Student: The target is the acid stress protein IbaG.
Target sequence: MKYKKIEKLLKINICLEQVFVSGENNHINIVVIGDVFIGMNQVKRQQLVYEPLMKYFSDETIHSINIEAYSLKEWKKNKLLK
Starting nanobody, numbered sequentially from its first residue: QVQLQESGGGVVGPGGSLRLACAFSGRTSGITAVAWFRQTPGEERDFVAAINWGNGNTSYGDFVEGRFTITRDNAKNTVNLQMNFLKPEDTADYYCAAFDPGGGNEVKIYWGQGTQVTVSS

The two are predicted to dock like this:
């Protein structure tokens, strides 16, 4: 798998500017950037991200997904604060 | 946290029906979606069906072909999978999973232990 496949699936299913996927064992970390998230609360953003992935879970049992979803403006702000 | 227990599996002839249930216990207020998956020995786990907790929207794997229906029963605190017109190819272990965002960046996924469905020809 894994992280490259997840990146492709997210880019195909959601209008995103950038996708970063990493993780270890059964824990996945996802950072997605796109203006599709404008107007969405955190739960809705998380649902938008994990729903297309559910259909393609195949050879692993995933226990958690860490999802950070940003608009472009929010992402620029986040980089400056780091 | 939430605990899941599947039930309703068994042995049935081709063309038969089974109704699976995924029972929830513990804290269920954070669940945003529930899904069913299946797995046959030596194969990867397949997506069967999902239901969105907020709006009730459902989705199904392509192999379902209109034969299965996922529903939520709030009174019994379960999610059910009605399986009709069963084929030998549907033989598998069936698992439910609950998605819980928890209020932070982490979406927790709680898996059940599985229930065996066998469709004998």
């Amino acid at each position: 798998m894994k992280y490259k496949k997840i990146e492709k699936l997210l880019k195909i299913n959601i209008c995103l500017e950038q996708v970063f996927v990493s993780g270890e064992n059964n824990h996945i970390n996802i950072v997605v950037i796109g203006d599709v998230f404008i107007g969405m609360n955190q739960v809705k953003r998380q649902q938008l991200v994990y729903e297309p992935l559910m259909k393609y879970f195949s050879d692993e049992t995933i226990h958690s997904i860490n999802i950070e979803a940003y608009s472009l403006k929010e992402w620029k702000k986040n980089k400056l604060l780091k | 946290q939430v605990q899941l227990q599947e039930s309703g599996g068994g042995v049935v002839g081709p063309g038969g029906s089974l109704r699976l249930a995924c029972a929830f216990s513990g804290r269920t207020s954070g669940i945003t979606a529930v899904a069913w998956f299946r797995q046959t020995p030596g194969e990867e786990r397949d997506f069967v069906a999902a239901i969105n907790w907020g709006n009730g929207n459902t989705s199904y794997g392509d192999f379902v072909e209109g034969r299965f229906t996922i529903t939520r029963d709030n009174a019994k605190n379960t999610v059910n999978l009605q399986m009709n017109f069963l084929k030998p190819e549907d033989t598998a272990d069936y698992y439910c999973a609950a998605f819980d965002p928890g209020g932070g960046n982490e979406v927790k996924i709680y898996w059940g232990q599985g229930t065996q469905v066998t469709v004998s020809s």
Every structure and every ranking here is computed: a structure prediction model scores the interface, and no assay has been run.
Take A33K first, with the starting design as the parent. In the binder's CDR1, A33 sits against the target's Y50. What does lysine do?

Tutor: It ranks far worse, so the parent stays. The model can't place K33 reliably, so there are no new contacts to read. A likely reason is size: a long side chain replaces a very small one right beside Y50.

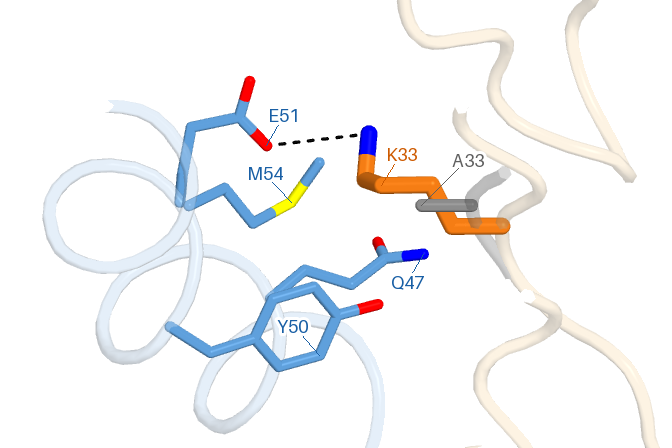
Close-up of A33K, with the old side chain in gray, the new one in orange and target residues Q47, Y50, E51 and M54 in blue. Each close-up shows one of several predicted models, with close polar atoms joined by dashes; the description keeps to bonds found in a majority of the models.

Student: Next is E106L, in CDR3. The parent's E106 hydrogen-bonds to the target's S64 and lies against it. Does leucine work there?

Tutor: That variant is predicted to bind worse, and the parent is kept. L106 still touches S64 and reaches N66, but it can't replace the side-chain hydrogen bond. Both neighbors are polar, so a greasy side chain probably gains little from them. The backbone hydrogen bond from the binder's G104 to the target's Q42 also disappears.

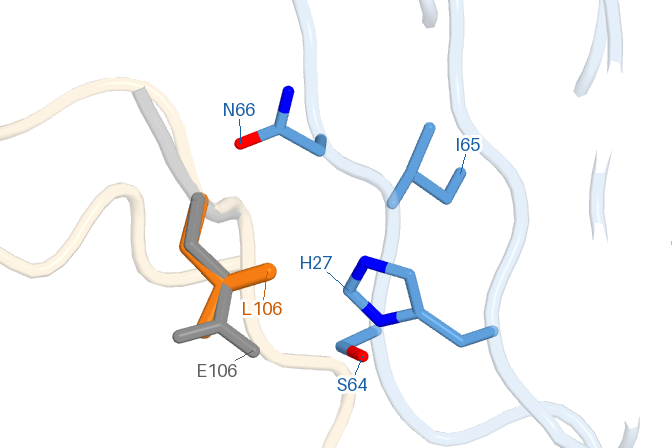
Close-up of E106L beside target residues H27, S64, I65 and N66.

Student: What about a double variant, E106N with V107E? E106 has the S64 contacts we just covered. V107 lies against the target's Q46 and Y50, and its backbone pairs with that of I65.

Tutor: It falls far behind in the prediction, and the parent is unchanged. Neither new side chain gets a trustworthy position. Putting a charge where V107 made nonpolar contact may be part of the problem, but the two mutations came together, so the blame can't be divided.

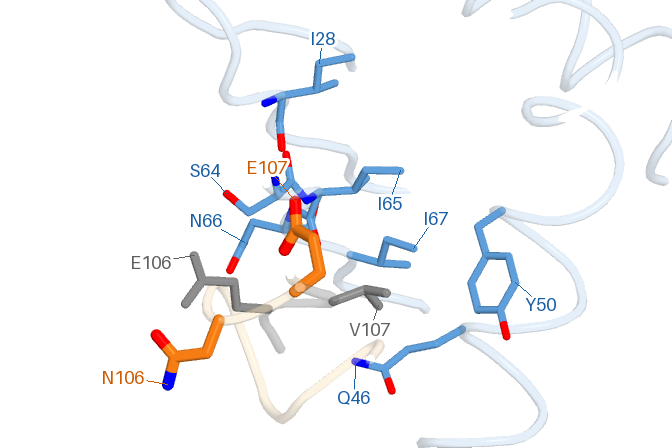
Close-up of E106N and V107E, laid onto the earlier design's pose, with target residues I28, Q46, Y50, S64, I65, N66 and I67.

Student: Another CDR3 pair is F99L with V107M. F99 rests on the target's Y50, M54 and F57, and V107 has the contacts you just heard. Both replacements stay hydrophobic.

Tutor: Even so, the pair is predicted to be strongly deleterious, and the parent stays. The model gives no dependable placement for L99 or M107. Leucine lacks the aromatic ring that F99 offers Y50 and F57, which is a plausible cause, though V107M could share it.

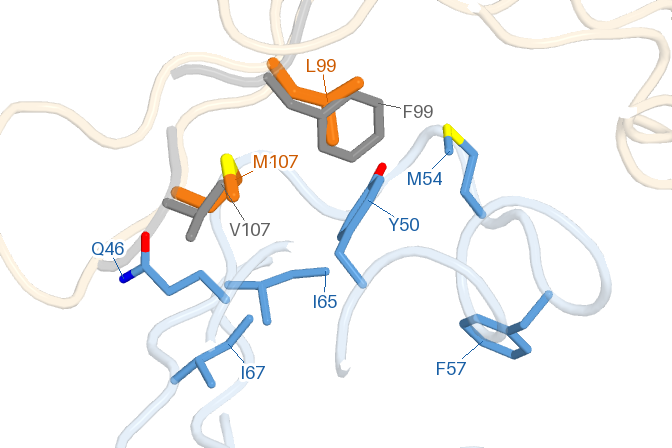
Close-up of F99L and V107M near target residues Q46, Y50, M54, F57, I65 and I67.

Student: Now D100Q with K108H, also in CDR3. D100 has no lasting contact with the target, and K108 only brushes H63 and S64.

Tutor: This variant comes out ahead, so it becomes the new parent. The contacts don't explain why. Q100 still touches nothing steadily, and H108 brushes the same two residues. Elsewhere, the binder's W111 now lies against the target's E60, while a few contacts from T32, R45 and N105 are lost.

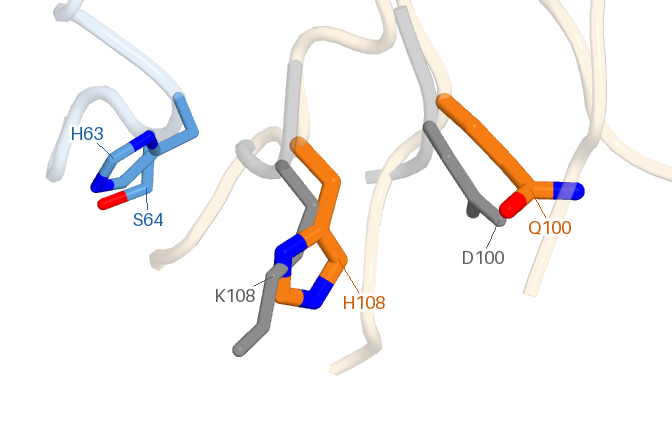
Close-up of D100Q and K108H near target residues H63 and S64.

Student: From that parent, try H108Q with I109P. H108 grazes H63 and S64. I109 sits against the target's F57, H63 and I65, and its backbone pairs with that of H63.

Tutor: It ranks far worse, and the parent holds. Neither new residue is placed with confidence. Proline is poorly suited to backbone hydrogen bonding, so I109P may well disrupt the pairing with H63, but H108Q wasn't tested alone.

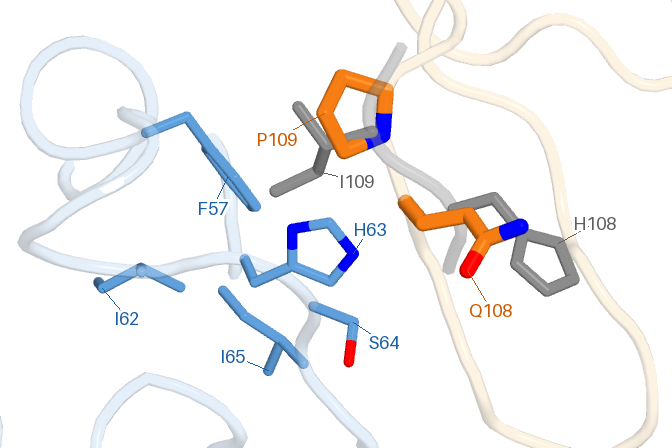
Close-up of H108Q and I109P near target residues F57, I62, H63, S64 and I65.

Student: And Q100L by itself? Q100 has no steady target contact.

Tutor: It is predicted to be neutral, so the parent stays. L100 doesn't reach the target either, which fits the small effect. Some contacts do shift: T32 now lies against Q47, while E106 loses its contacts with S64 and G104 loses its backbone hydrogen bond to Q46.

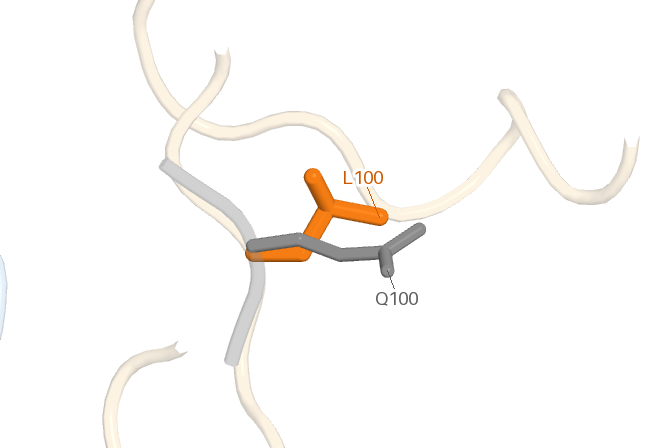
Close-up of Q100L, where no target residue is close enough to be drawn.

Student: Back to CDR1, with a CDR3 partner: A33L plus G104S. A33 touches Y50, and the backbone of G104 hydrogen-bonds to the target's Q42 and Q46.

Tutor: The pair ranks worse than the parent, which is kept. L33 does gain contact, covering Y50 and E51. S104, however, merely grazes Q42 and Q46, and both backbone hydrogen bonds are gone. That loss may outweigh the extra leucine contact, though the pair can't prove it.

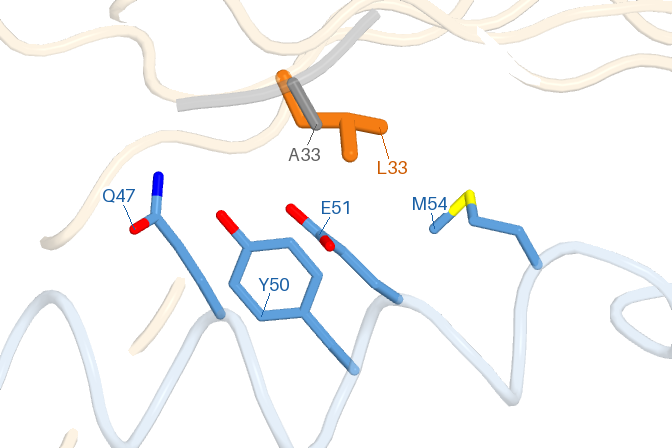
Close-up of A33L near target residues Q47, Y50, E51 and M54.

Student: Suppose G104S is paired with P101L instead. P101, in CDR3, rests on the target's V43.

Tutor: That variant is predicted to bind far worse, and the parent remains. L101 only skims V43 and Q46, and S104 keeps its backbone hydrogen bond to Q46 but not the one to Q42. Farther along, V107 loses its contact with Q46 and W111 its hydrogen bond to the backbone of I62. Weaker contact around position 101 is one likely factor.

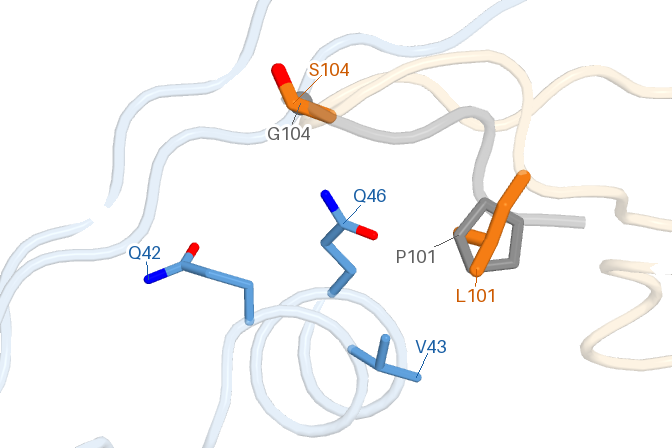
Close-up of P101L and G104S near target residues Q42, V43 and Q46.

Student: Here's a bulkier change at 104: G104Y with I109R. G104 supplies the backbone hydrogen bonds to Q42 and Q46, and I109 sits against F57, H63 and I65.

Tutor: It lands far behind, so the parent doesn't change. The model settles on no reliable position for either side chain. Arginine brings a charge to a spot where isoleucine met the hydrophobic F57 and I65, a probable mismatch, but G104Y may contribute too.

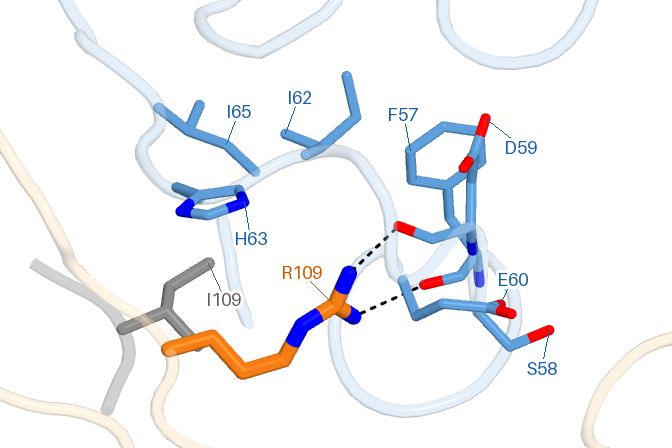
Close-up of I109R near target residues F57, S58, D59, E60, I62, H63 and I65.

Student: Can we see P101L on its own? The parent's P101 lies against V43.

Tutor: Alone, it is predicted to be deleterious, though less severely than with G104S. The parent stays. L101 keeps the V43 contact, so the trouble is probably nearby: T32 loses its backbone hydrogen bond to Q47, G104 the one to Q46, and N105 its side-chain hydrogen bond to Q42. A few new contacts don't seem to compensate.

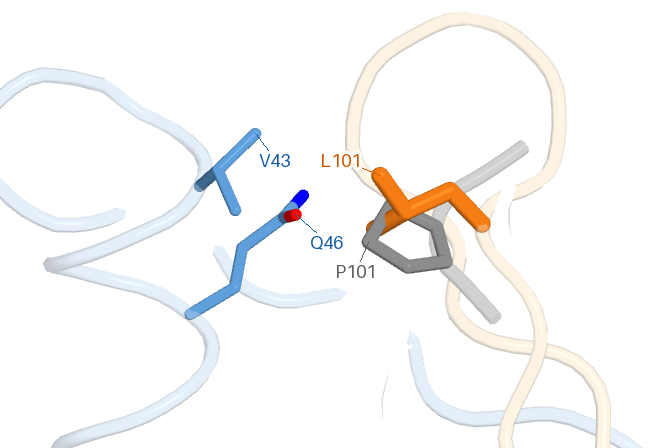
Close-up of P101L near target residues V43 and Q46.

Student: Then P101Y with H108T? P101 meets V43, and H108 brushes H63 and S64.

Tutor: This one ranks about level with the parent, which is retained. Y101 spreads over Q42, V43 and Q46, and T108 brushes the same residues as before. Unlike P101L, this variant loses none of the neighboring hydrogen bonds, which may be why it holds its rank.

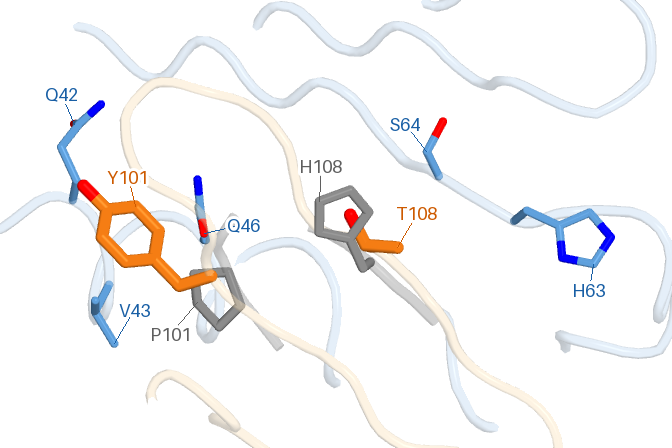
Close-up of P101Y and H108T near target residues Q42, V43, Q46, H63 and S64.

Student: Keep H108T, but pair it with T32H in CDR1. T32 hydrogen-bonds to the target's Y50, and its backbone does the same with Q47.

Tutor: The variant ranks worse, and the parent stands. H32 lies against Q47 but makes neither hydrogen bond. Since H108T also appeared in the level-ranked pair, T32H is the likelier culprit, though it wasn't isolated. New hydrogen bonds from the binder's N55 and N57 to E51 don't rescue the ranking.

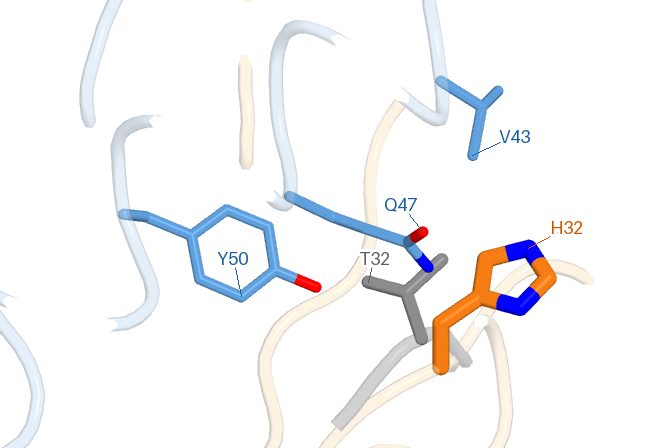
Close-up of T32H near target residues V43, Q47 and Y50.

Student: Now a CDR2 mutation, W53F. W53 just grazes the target's Q47.

Tutor: It is predicted to be beneficial and becomes the new parent. F53 grazes Q47 in the same way and no other contact changes, so the listed contacts offer no explanation.

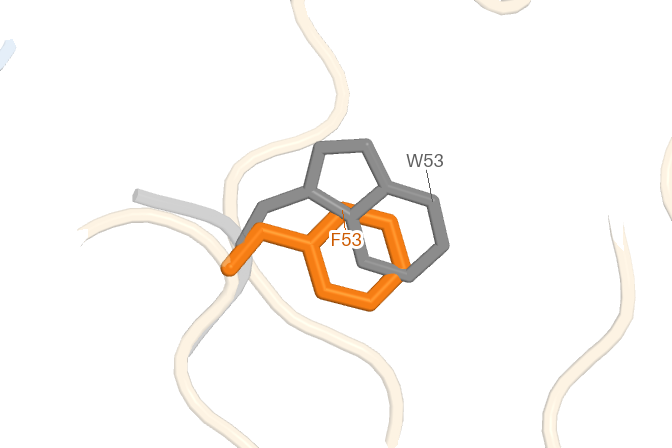
Close-up of W53F, where no target residue is close enough to be drawn.

Student: On that parent, consider A33D with F99Y. A33 and F99 both sit against Y50 and M54.

Tutor: The pair comes out ahead, giving us a new parent. D33 keeps those contacts and adds hydrogen bonds to Q47 and Y50, while Y99 stays against Y50 and M54. A short polar side chain that can hydrogen-bond seems to suit position 33, but the two mutations weren't separated. The gain comes despite E44 losing its contacts with the target's S58.

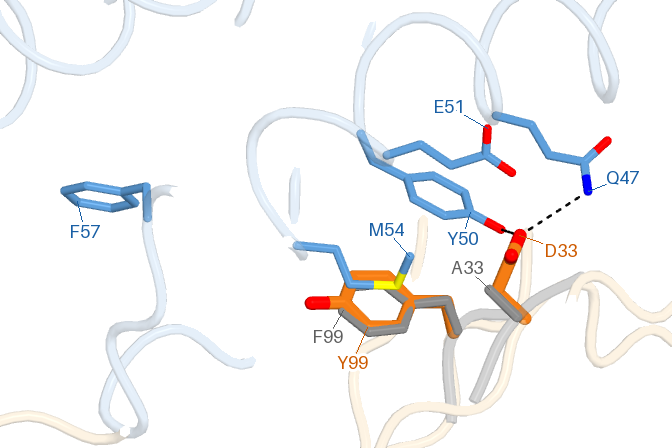
Close-up of A33D and F99Y near target residues Q47, Y50, E51, M54 and F57.

Student: What about G103Y with N105F? G103 brushes Q42. N105 hydrogen-bonds to Q42, lies against E68 and pairs with the backbone of I67.

Tutor: Its predicted effect is neutral, so the parent is kept. Y103 makes no steady contact. F105 covers Q42, I67 and E68 and keeps the I67 pairing, but gives up the side-chain hydrogen bond. Those changes may roughly cancel.

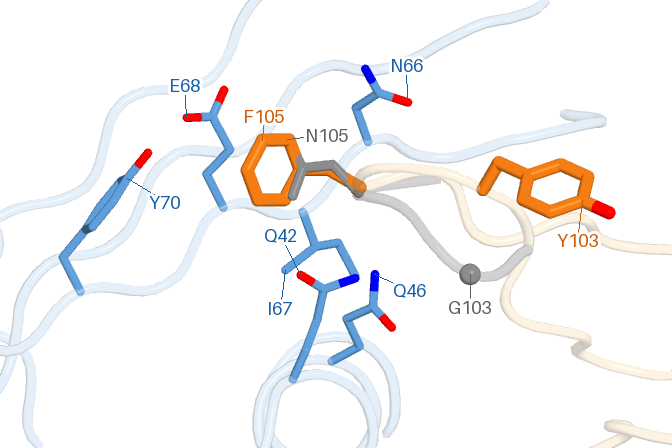
Close-up of G103Y and N105F near target residues Q42, Q46, N66, I67, E68 and Y70.

Student: So which design is best overall?

Tutor: The one carrying D100Q, K108H, W53F, A33D and F99Y. It ranks far better than the starting design in the prediction.
Final sequence: QVQLQESGGGVVGPGGSLRLACAFSGRTSGITDVAWFRQTPGEERDFVAAINFGNGNTSYGDFVEGRFTITRDNAKNTVNLQMNFLKPEDTADYYCAAYQPGGGNEVHIYWGQGTQVTVSS

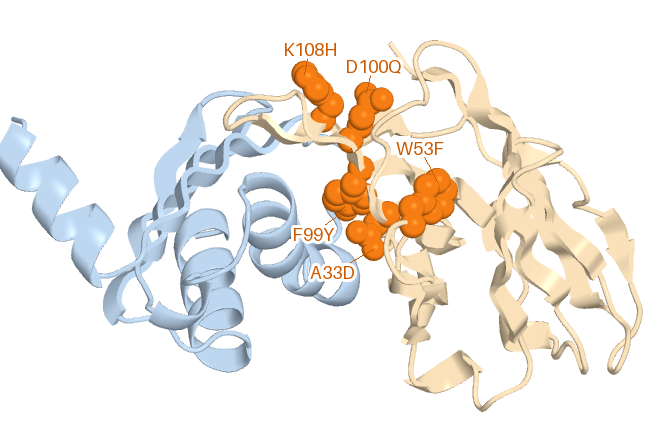
The whole final complex, with the target in pale blue, the binder in pale orange and the side chains that differ from the start as orange spheres.

Student: What does this target want from a binder?

Tutor: The predictions favor a CDR3 that runs along the target's 63–67 stretch, with CDR1 meeting Q47, Y50 and M54.

At 33, they favor something short: aspartate is in a better-ranked pair, while lysine alone and leucine in a pair fall behind. Position 32 seems to need threonine's hydrogen bonds. At 99, an aromatic looks right, since both phenylalanine and tyrosine serve, while leucine appears only in a failing pair.

Position 101 accepts proline, or tyrosine alongside H108T, but not leucine. Glycine is the safer choice at 104, as every variant that replaced it ranked worse, always with a partner mutation. At 105, asparagine and phenylalanine look similar. Position 106 favors glutamate's hydrogen bond to S64.

Keep hydrophobic valine at 107 and isoleucine at 109. Avoid charge at either, and proline at 109, bearing in mind that those tests were all pairs. Finally, don't dismiss residues with little contact: W53F alone, and D100Q with K108H, improved the predicted ranking for reasons the contacts don't show.